# Minibinder replacements against a Methanoregula toxin-antitoxin protein

The target is the cytotoxic translational repressor of a toxin-antitoxin stability system from Methanoregula sp.

Target sequence: MPYRVLIPHHAKKQLRDIPREFASRILDALEGFAQDLDYARWDVRKVRDSPKHQPRYRLRSGDYRVTLLIAHTTLIIEVISVRRRKGNLKY

Starting binder: QSYDTEWIIFPYEENGELRFMLHIIKEEPDGDKGTTYYFNADELIEFIKGYKDYFSEKDYKNLIKKIKKNVELFEKGKVEDLELITVIVQ

Co-folded model of the target and the binder:
């Protein structure tokens, strides 16, 4: 039984604020992950030391990071944030 | 590239009080690492003040503004309108 992707208003706003091509790739990855829950295929990794009853996950798509909650009892993948990486240049 | 730290603040109601869960996600070479804190609004604001230098002035002011907006919404009984807050820091 496939999971449902829930994108609340603040995350929809974050997706609208990025270029359409990258937002589309993120949405495709979320739907694909929801269908098969294949963490390696969709580059989804658990965040270490997350709250025990609410583990956090990150889906990586190019320079973007999507923070997720995954509710296995209700089969919901909730998008918490969509952010482009910020940081110092690599030198 | 360099590694980013994201702060995610989840407002919620517990026992009739407004609470905030601060989840800090730090990207490290071998994966992402989380740290979690639980605060009321005043404690959260004081915690953020201790880290003021980690934020641009714009991001710091916006963060405080968003926390205070959630306090206002809660005081008006608009629990369903509480808003998650995210920010990227160094």
């Amino acid at each position: 039984m496939p999971y449902r992707v829930l994108i609340p208003h603040h995350a929809k706003k974050q997706l609208r604020d990025i270029p359409r091509e990258f937002a589309s790739r993120i949405l495709d990855a979320l739907e694909g992950f929801a269908q098969d829950l294949d963490y390696a295929r969709w580059d989804v990794r658990k965040v270490r030391d997350s709250p025990k009853h609410q583990p956090r996950y990150r889906l990586r798509s190019g320079d973007y990071r999507v923070t997720l909650l995954i509710a296995h009892t209700t089969l919901i993948i909730e998008v918490i944030s969509v952010r482009r990486r910020k940081g110092n240049l690599k030198y | 590239q360099s590694y980013d730290t994201e702060w995610i603040i989840f407002p919620y109601e517990e026992n009739g009080e407004l609470r905030f869960m601060l989840h800090i996600i730090k990207e490290e070479p071998d994966g992402d690492k989380g740290t979690t804190y639980y605060f009321n609004a005043d404690e959260l604001i004081e915690f953020i003040k201790g880290y003021k230098d980690y934020f641009s002035e714009k991001d710091y002011k916006n963060l405080i503004k968003k926390i205070k907006k959630n306090v206002e919404l809660f005081e008006k009984g608009k629990v369903e309108d509480l808003e998650l807050i995210t920010v990227i820091v160094q």

Nothing here is measured: all structures and effects on binding are computed predictions.

## 1. Ile8Leu and Asp30Glu

Together, Ile8Leu and Asp30Glu do essentially nothing to predicted binding, so the starting binder remains the working design. In the binder's first strand, Leu8 still meets target Ile80 but loses Thr67. Loop residue Glu30 only grazes target Arg48, where aspartate forms a salt bridge. Both lost contacts appear dispensable here.

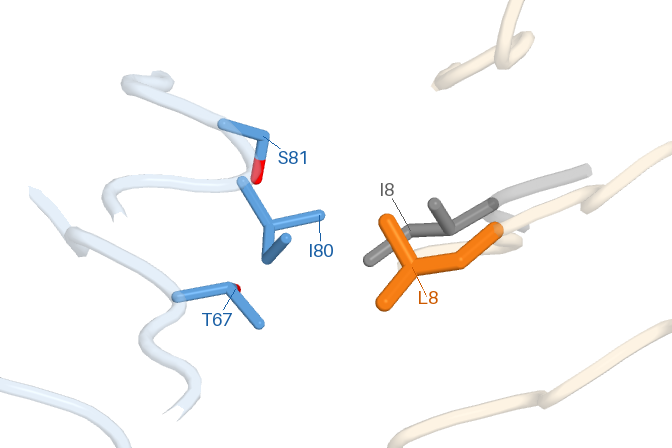
Ile8Leu, with the old side chain gray, the new one orange and target Thr67, Ile80 and Ser81 blue. Here and below, any dashes link polar atoms that lie close in one sampled model; the text goes by what most predictions agree on, which may be fewer bonds.

## 2. Glu28Ser and Asp32Asn

Glu28Ser with Asp32Asn produces weaker predicted binding and is set aside. In the working design, these acids on the second and third strands pair with target Arg48 and Arg58 respectively. Losing their charge may be the cost, but the mutant has no reliable placement on the target to confirm it.

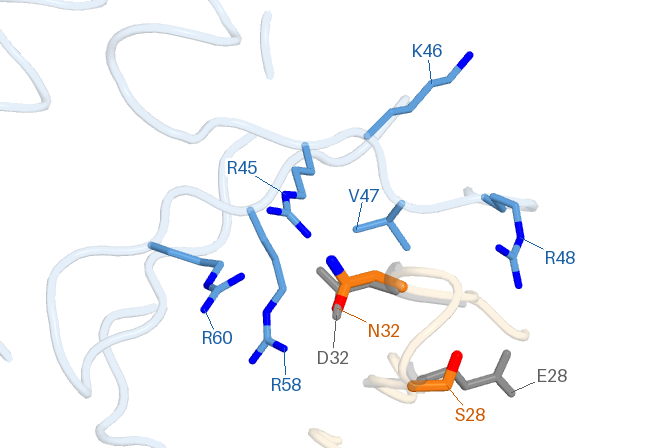
Asp32Asn and Glu28Ser near target Val47, Arg48, Arg58 and Arg60.

## 3. Glu6Tyr

Against the target, the Glu6Tyr form is predicted to perform worse than the working design, which stays. First-strand Glu6 makes a salt bridge to target Arg58 and hydrogen bonds to Thr67 and Ser81. The mutant's binding geometry is uncertain, though a bulky neutral ring probably suits this polar site poorly.

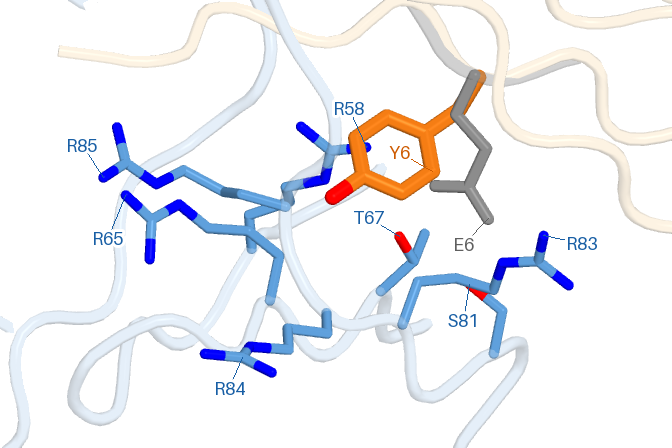
Glu6Tyr laid onto the earlier design's pose, near target Arg58, Thr67 and Ser81.

## 4. Thr86Asn

The Thr86Asn mutant seems, in the model, to bind about as strongly as the working design and is not kept. On the fourth strand, asparagine preserves threonine's hydrogen bond to target Gln14 but loses the one to Arg83, suggesting that this bond contributes little.

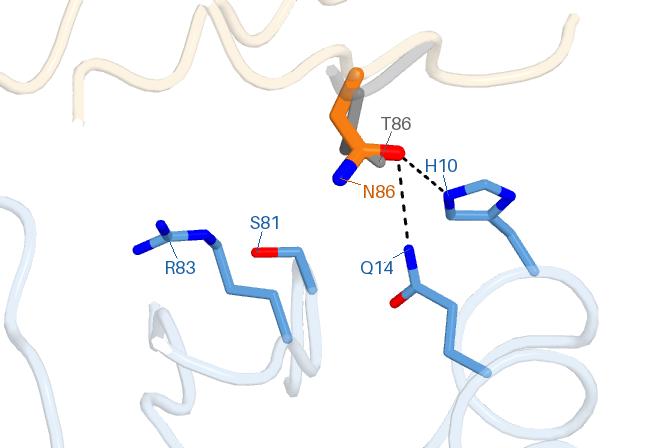
Thr86Asn among target His10, Gln14, Ser81 and Arg83.

## 5. Glu28Val

Glu28Val makes essentially no difference to predicted binding, and the working design stands. The salt bridge to target Arg48 dwindles to a glancing contact. Binder Asp30 also pairs with that arginine in the working design, which may make Glu28 redundant.

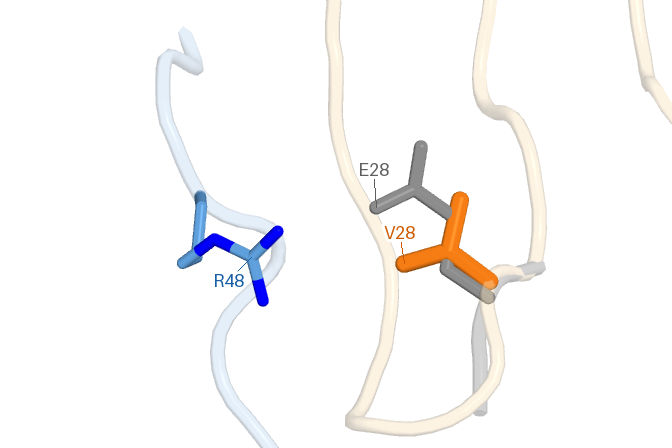
Glu28Val beside target Arg48.

## 6. Glu27Gln and Thr86Ile

What Glu27Gln and Thr86Ile produce is weaker predicted binding, so neither is kept. Glutamine removes the second-strand charge that pairs with target Arg60 and Arg65, while isoleucine lacks threonine's hydroxyl for bonding to target Gln14 and Arg83. Either loss could matter, and the mutant complex is too uncertain to separate them.

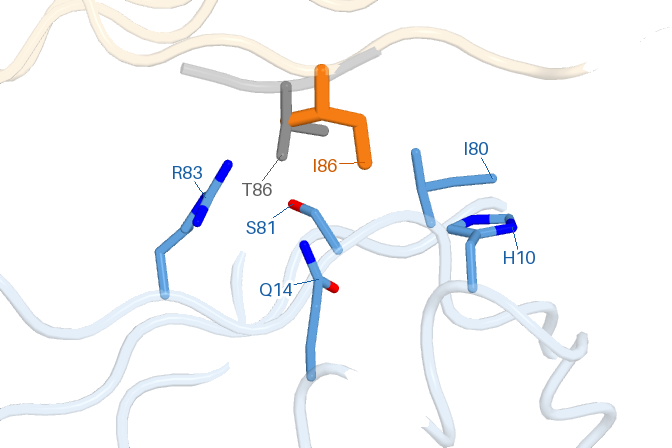
Thr86Ile near target Gln14, Ser81 and Arg83.

## 7. Phe10Glu

The Phe10Glu form is predicted to perform far better against the target and becomes the working design. First-strand Phe10 rests against target Arg56 and Ile80, whereas glutamate forms a salt bridge with Arg56. Binder Met21 also gains contact with target Pro51. Matching the arginine's charge appears more useful than covering it with an aromatic ring.

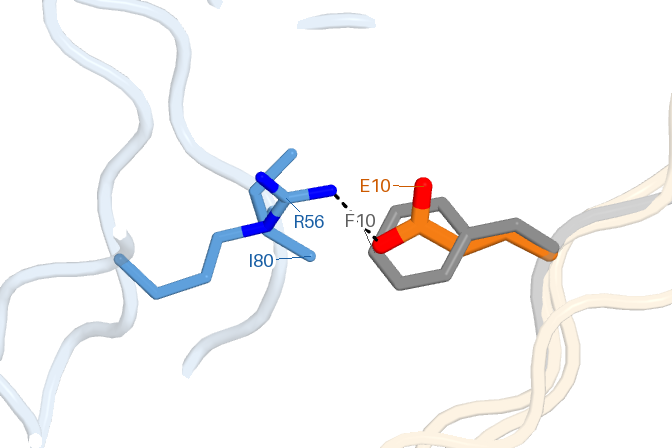
Phe10Glu beside target Arg56 and Ile80.

## 8. Ile25Thr and Lys33Thr

With Ile25Thr and Lys33Thr, modelled binding is far weaker than in the working design, and the mutant is dropped. Second-strand Thr25 still touches target Val47 and Arg58. Third-strand Thr33 replaces lysine's faint contacts with a hydrogen bond to target Arg48 and packing against Asp49. However, binder Met21 and His23 both lose target Pro51. That loss, or the smaller hydrophobic surface at position 25, may outweigh the new bond.

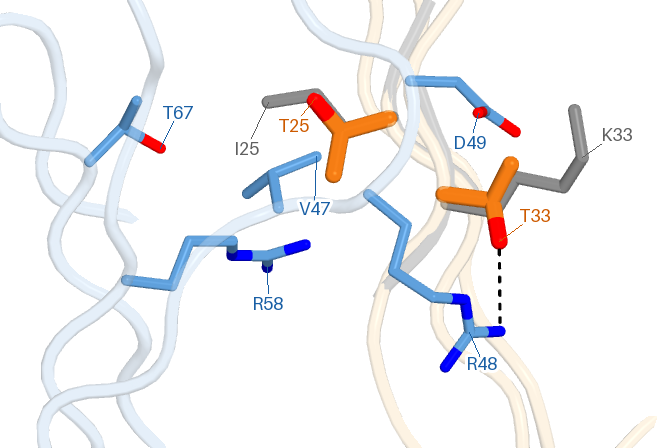
Ile25Thr and Lys33Thr with target Val47, Arg48, Asp49 and Arg58.

## 9. Thr86Ser and Val89Glu

Thr86Ser and Val89Glu together improve predicted binding, and both enter the working design. Serine gives up the hydrogen bonds to target Gln14 and Arg83. Loop residue Glu89 brushes target Lys86, where valine has no lasting contact. Binder Ile8 gains target Ser81, while binder Glu6 loses a salt bridge to target Arg83. These contacts do not readily explain the gain, though added negative charge may help.

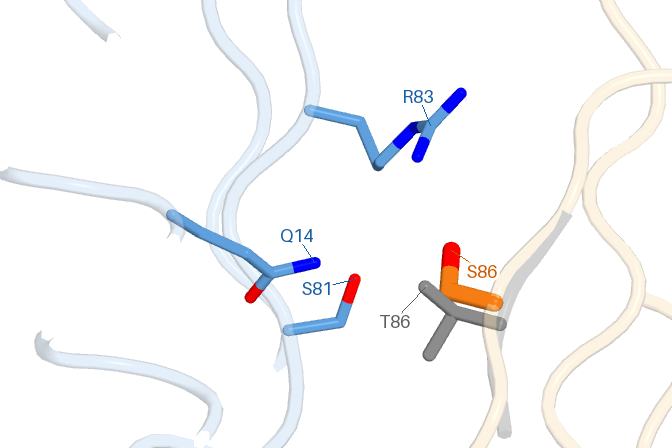
Thr86Ser near target Gln14, Ser81 and Arg83.

## 10. Tyr3Glu and Ile25Gln

Tyr3Glu with Ile25Gln yields much weaker predicted binding and is discarded. Loop position 3 loses only a light contact with target Arg85. Gln25 trades packing against target Val47 and Arg58 for a hydrogen bond to Thr67, and binder Ile8 loses target Ser81. The missing hydrophobic packing is the likelier cause, although it is not isolated.

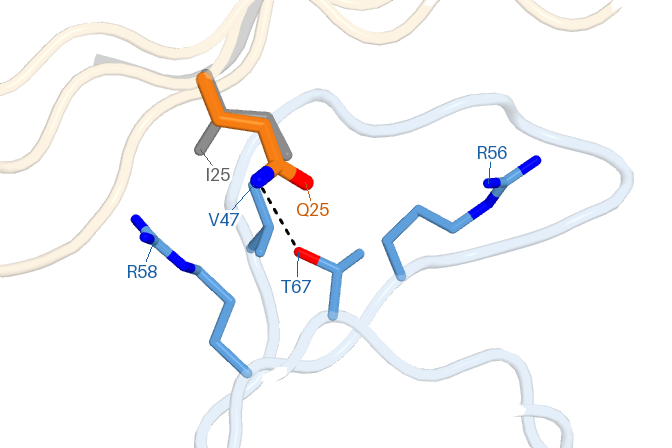
Ile25Gln among target Val47, Arg56, Arg58 and Thr67.

## 11. Glu6Thr and Ser86Thr

The form with Glu6Thr and Ser86Thr is computed to perform far worse than the working design and is not adopted. The shorter, neutral Thr6 loses glutamate's salt bridge to target Arg58, hydrogen bond to Ser81 and packing against Arg83. Binder Ile8 also loses target Ser81. Contacts at binder position 86 stay faint, so suspicion falls on position 6, consistent with Glu6Tyr.

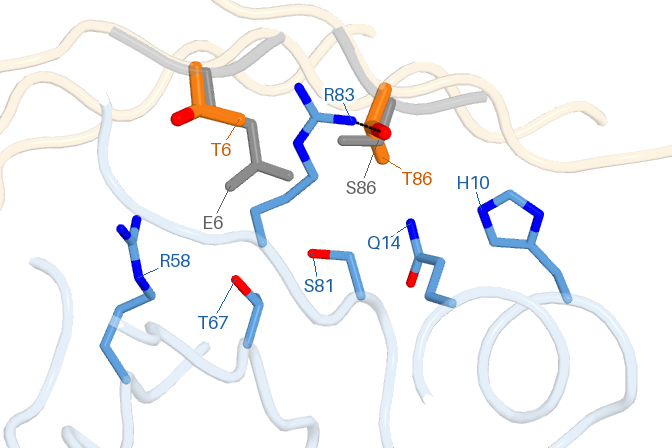
Glu6Thr and Ser86Thr with target Gln14, Arg58, Ser81 and Arg83.

## 12. Gln1Leu and Asp32Asn

The Gln1Leu and Asp32Asn mutant is expected to bind far less strongly than the working design, which is retained. Leu1 loses slight contacts with target Gly87 and Asn88. Asn32 keeps the contact with target Val47 and the backbone bond to Arg48, and adds a hydrogen bond to Arg58. Binder Asp30 gains a backbone bond to target Arg45, while binder Met21 loses target Pro51. The contacts hardly account for so large a drop, but removing a charge near several arginines might.

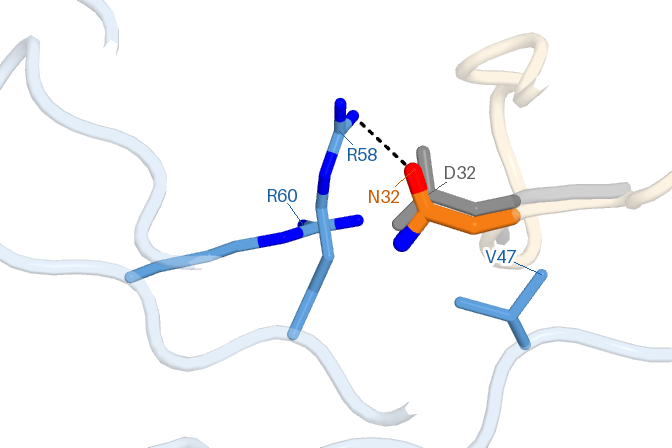
Asp32Asn beside target Val47, Arg58 and Arg60.

## 13. Asp4Phe and Leu84Thr

The joint effect of Asp4Phe and Leu84Thr is to improve predicted binding, and the working design takes both. First-strand Phe4 gives up aspartate's bond to the backbone of target Lys86 and lies against Arg65, Arg84 and Arg85, whose flat charged groups can suit an aromatic ring. Loop residue Thr84 keeps target His10 but loses Ile80, which binder Glu10 now touches. Binder Ser86 gains hydrogen bonds to target Arg83, while binder Met21 loses target Pro51. Neither replacement can be credited alone.

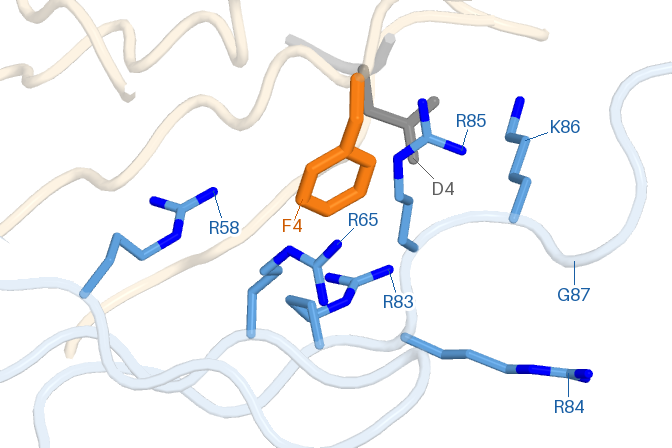
Asp4Phe near target Arg65, Arg84, Arg85 and Lys86.

## 14. Glu27Asp and Glu83Leu

Glu27Asp plus Glu83Leu gives far weaker predicted binding and is left behind. Asp27 pairs with target Arg60 and Arg65 instead of Arg65 and Arg85, and loop residue Leu83 loses the salt bridge to target Lys13. Binder Glu6 and Asp32 gain salt bridges, but these apparently cannot offset the losses, which include packing by binder Glu6, Ile8 and Glu10.

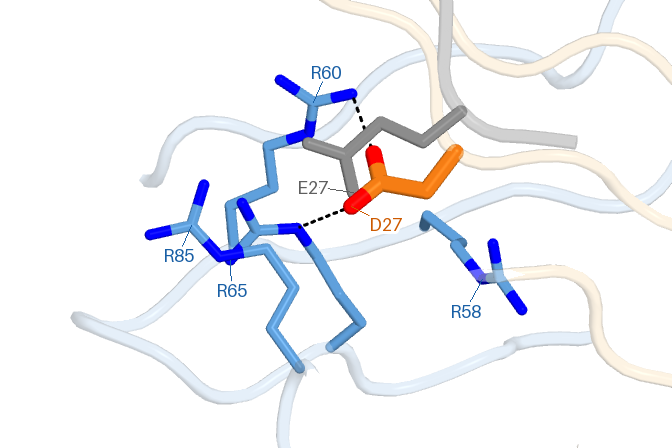
Glu27Asp among target Arg58, Arg60, Arg65 and Arg85.

## 15. Ile25Pro and Glu83His

The Ile25Pro and Glu83His form fares far worse than the working design in prediction and is rejected. No dependable complex emerges. Proline lacks a backbone amide hydrogen and may distort the strand facing target Val47 and Arg58, while histidine removes the acid that pairs with target Lys13.

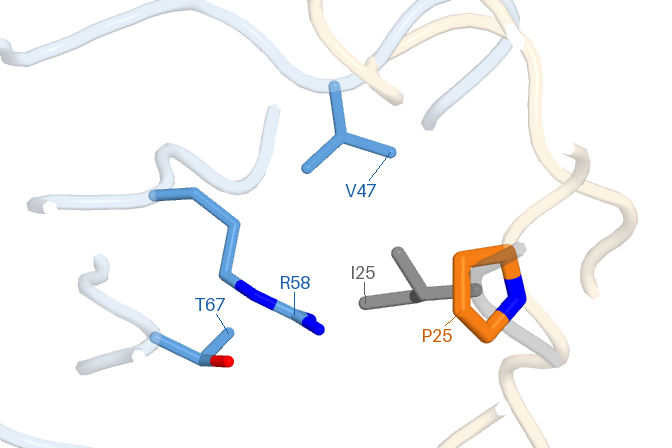
Ile25Pro laid onto the earlier design's pose, near target Val47, Arg58 and Thr67.

## 16. Glu27Asp

With Glu27Asp alone, the mutant seems to bind less strongly in the model, so the working design keeps glutamate. Aspartate retains salt bridges to target Arg65 and Arg85 and adds Arg60. Binder Glu28 and Asp32 also gain bonds to target Arg60 and Arg58 respectively. The contacts leave the decline unexplained, though the shorter side chain may pair with poorer geometry.

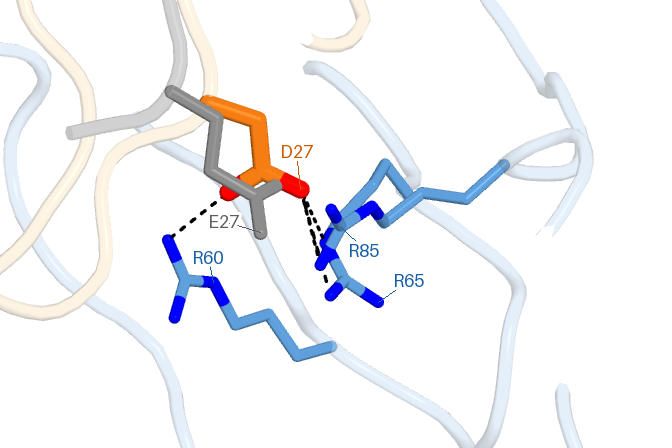
Glu27Asp beside target Arg60, Arg65 and Arg85.

## What the predictions favor

The best design is mutant 13, which carries Asp4Phe, Phe10Glu, Leu84Thr, Thr86Ser and Val89Glu and is predicted to bind far better than the start.

Final binder: QSYFTEWIIEPYEENGELRFMLHIIKEEPDGDKGTTYYFNADELIEFIKGYKDYFSEKDYKNLIKKIKKNVELFEKGKVEDLETISVIEQ

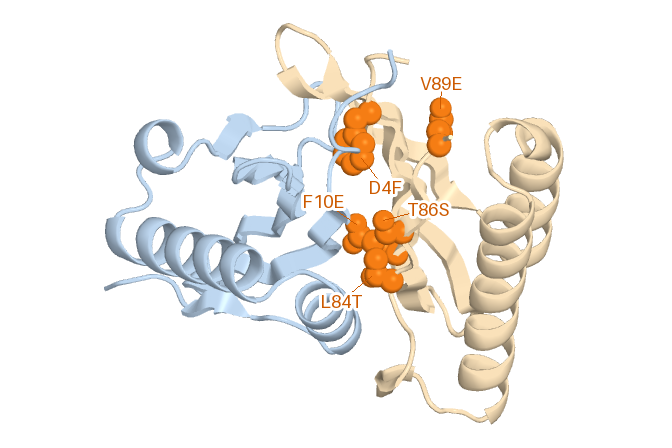
The final complex, with the target pale blue, the binder pale orange and side chains that differ from the start as orange spheres.

The predictions favor an acidic sheet against this arginine-rich surface, with binder Asp32 and Gly34 bonded backbone to backbone with target Arg48. The clearest preferences are for glutamate at binder positions 6, 10 and 27, facing target Arg58, Arg56 and the Arg65/Arg85 pair respectively. Paired replacements also support, less directly, hydrophobic Ile25, acidic Asp32 and Glu83, aromatic Phe4 with Thr84, and small Ser86 with Glu89 on the binder.

Binder positions 8, 28 and 30 tolerate some change. The predictions argue against neutral residues at 6 or 32, a shorter acid at 27, and polar residues or proline at 25. An extra modelled hydrogen bond or salt bridge is not by itself a reason to expect tighter binding.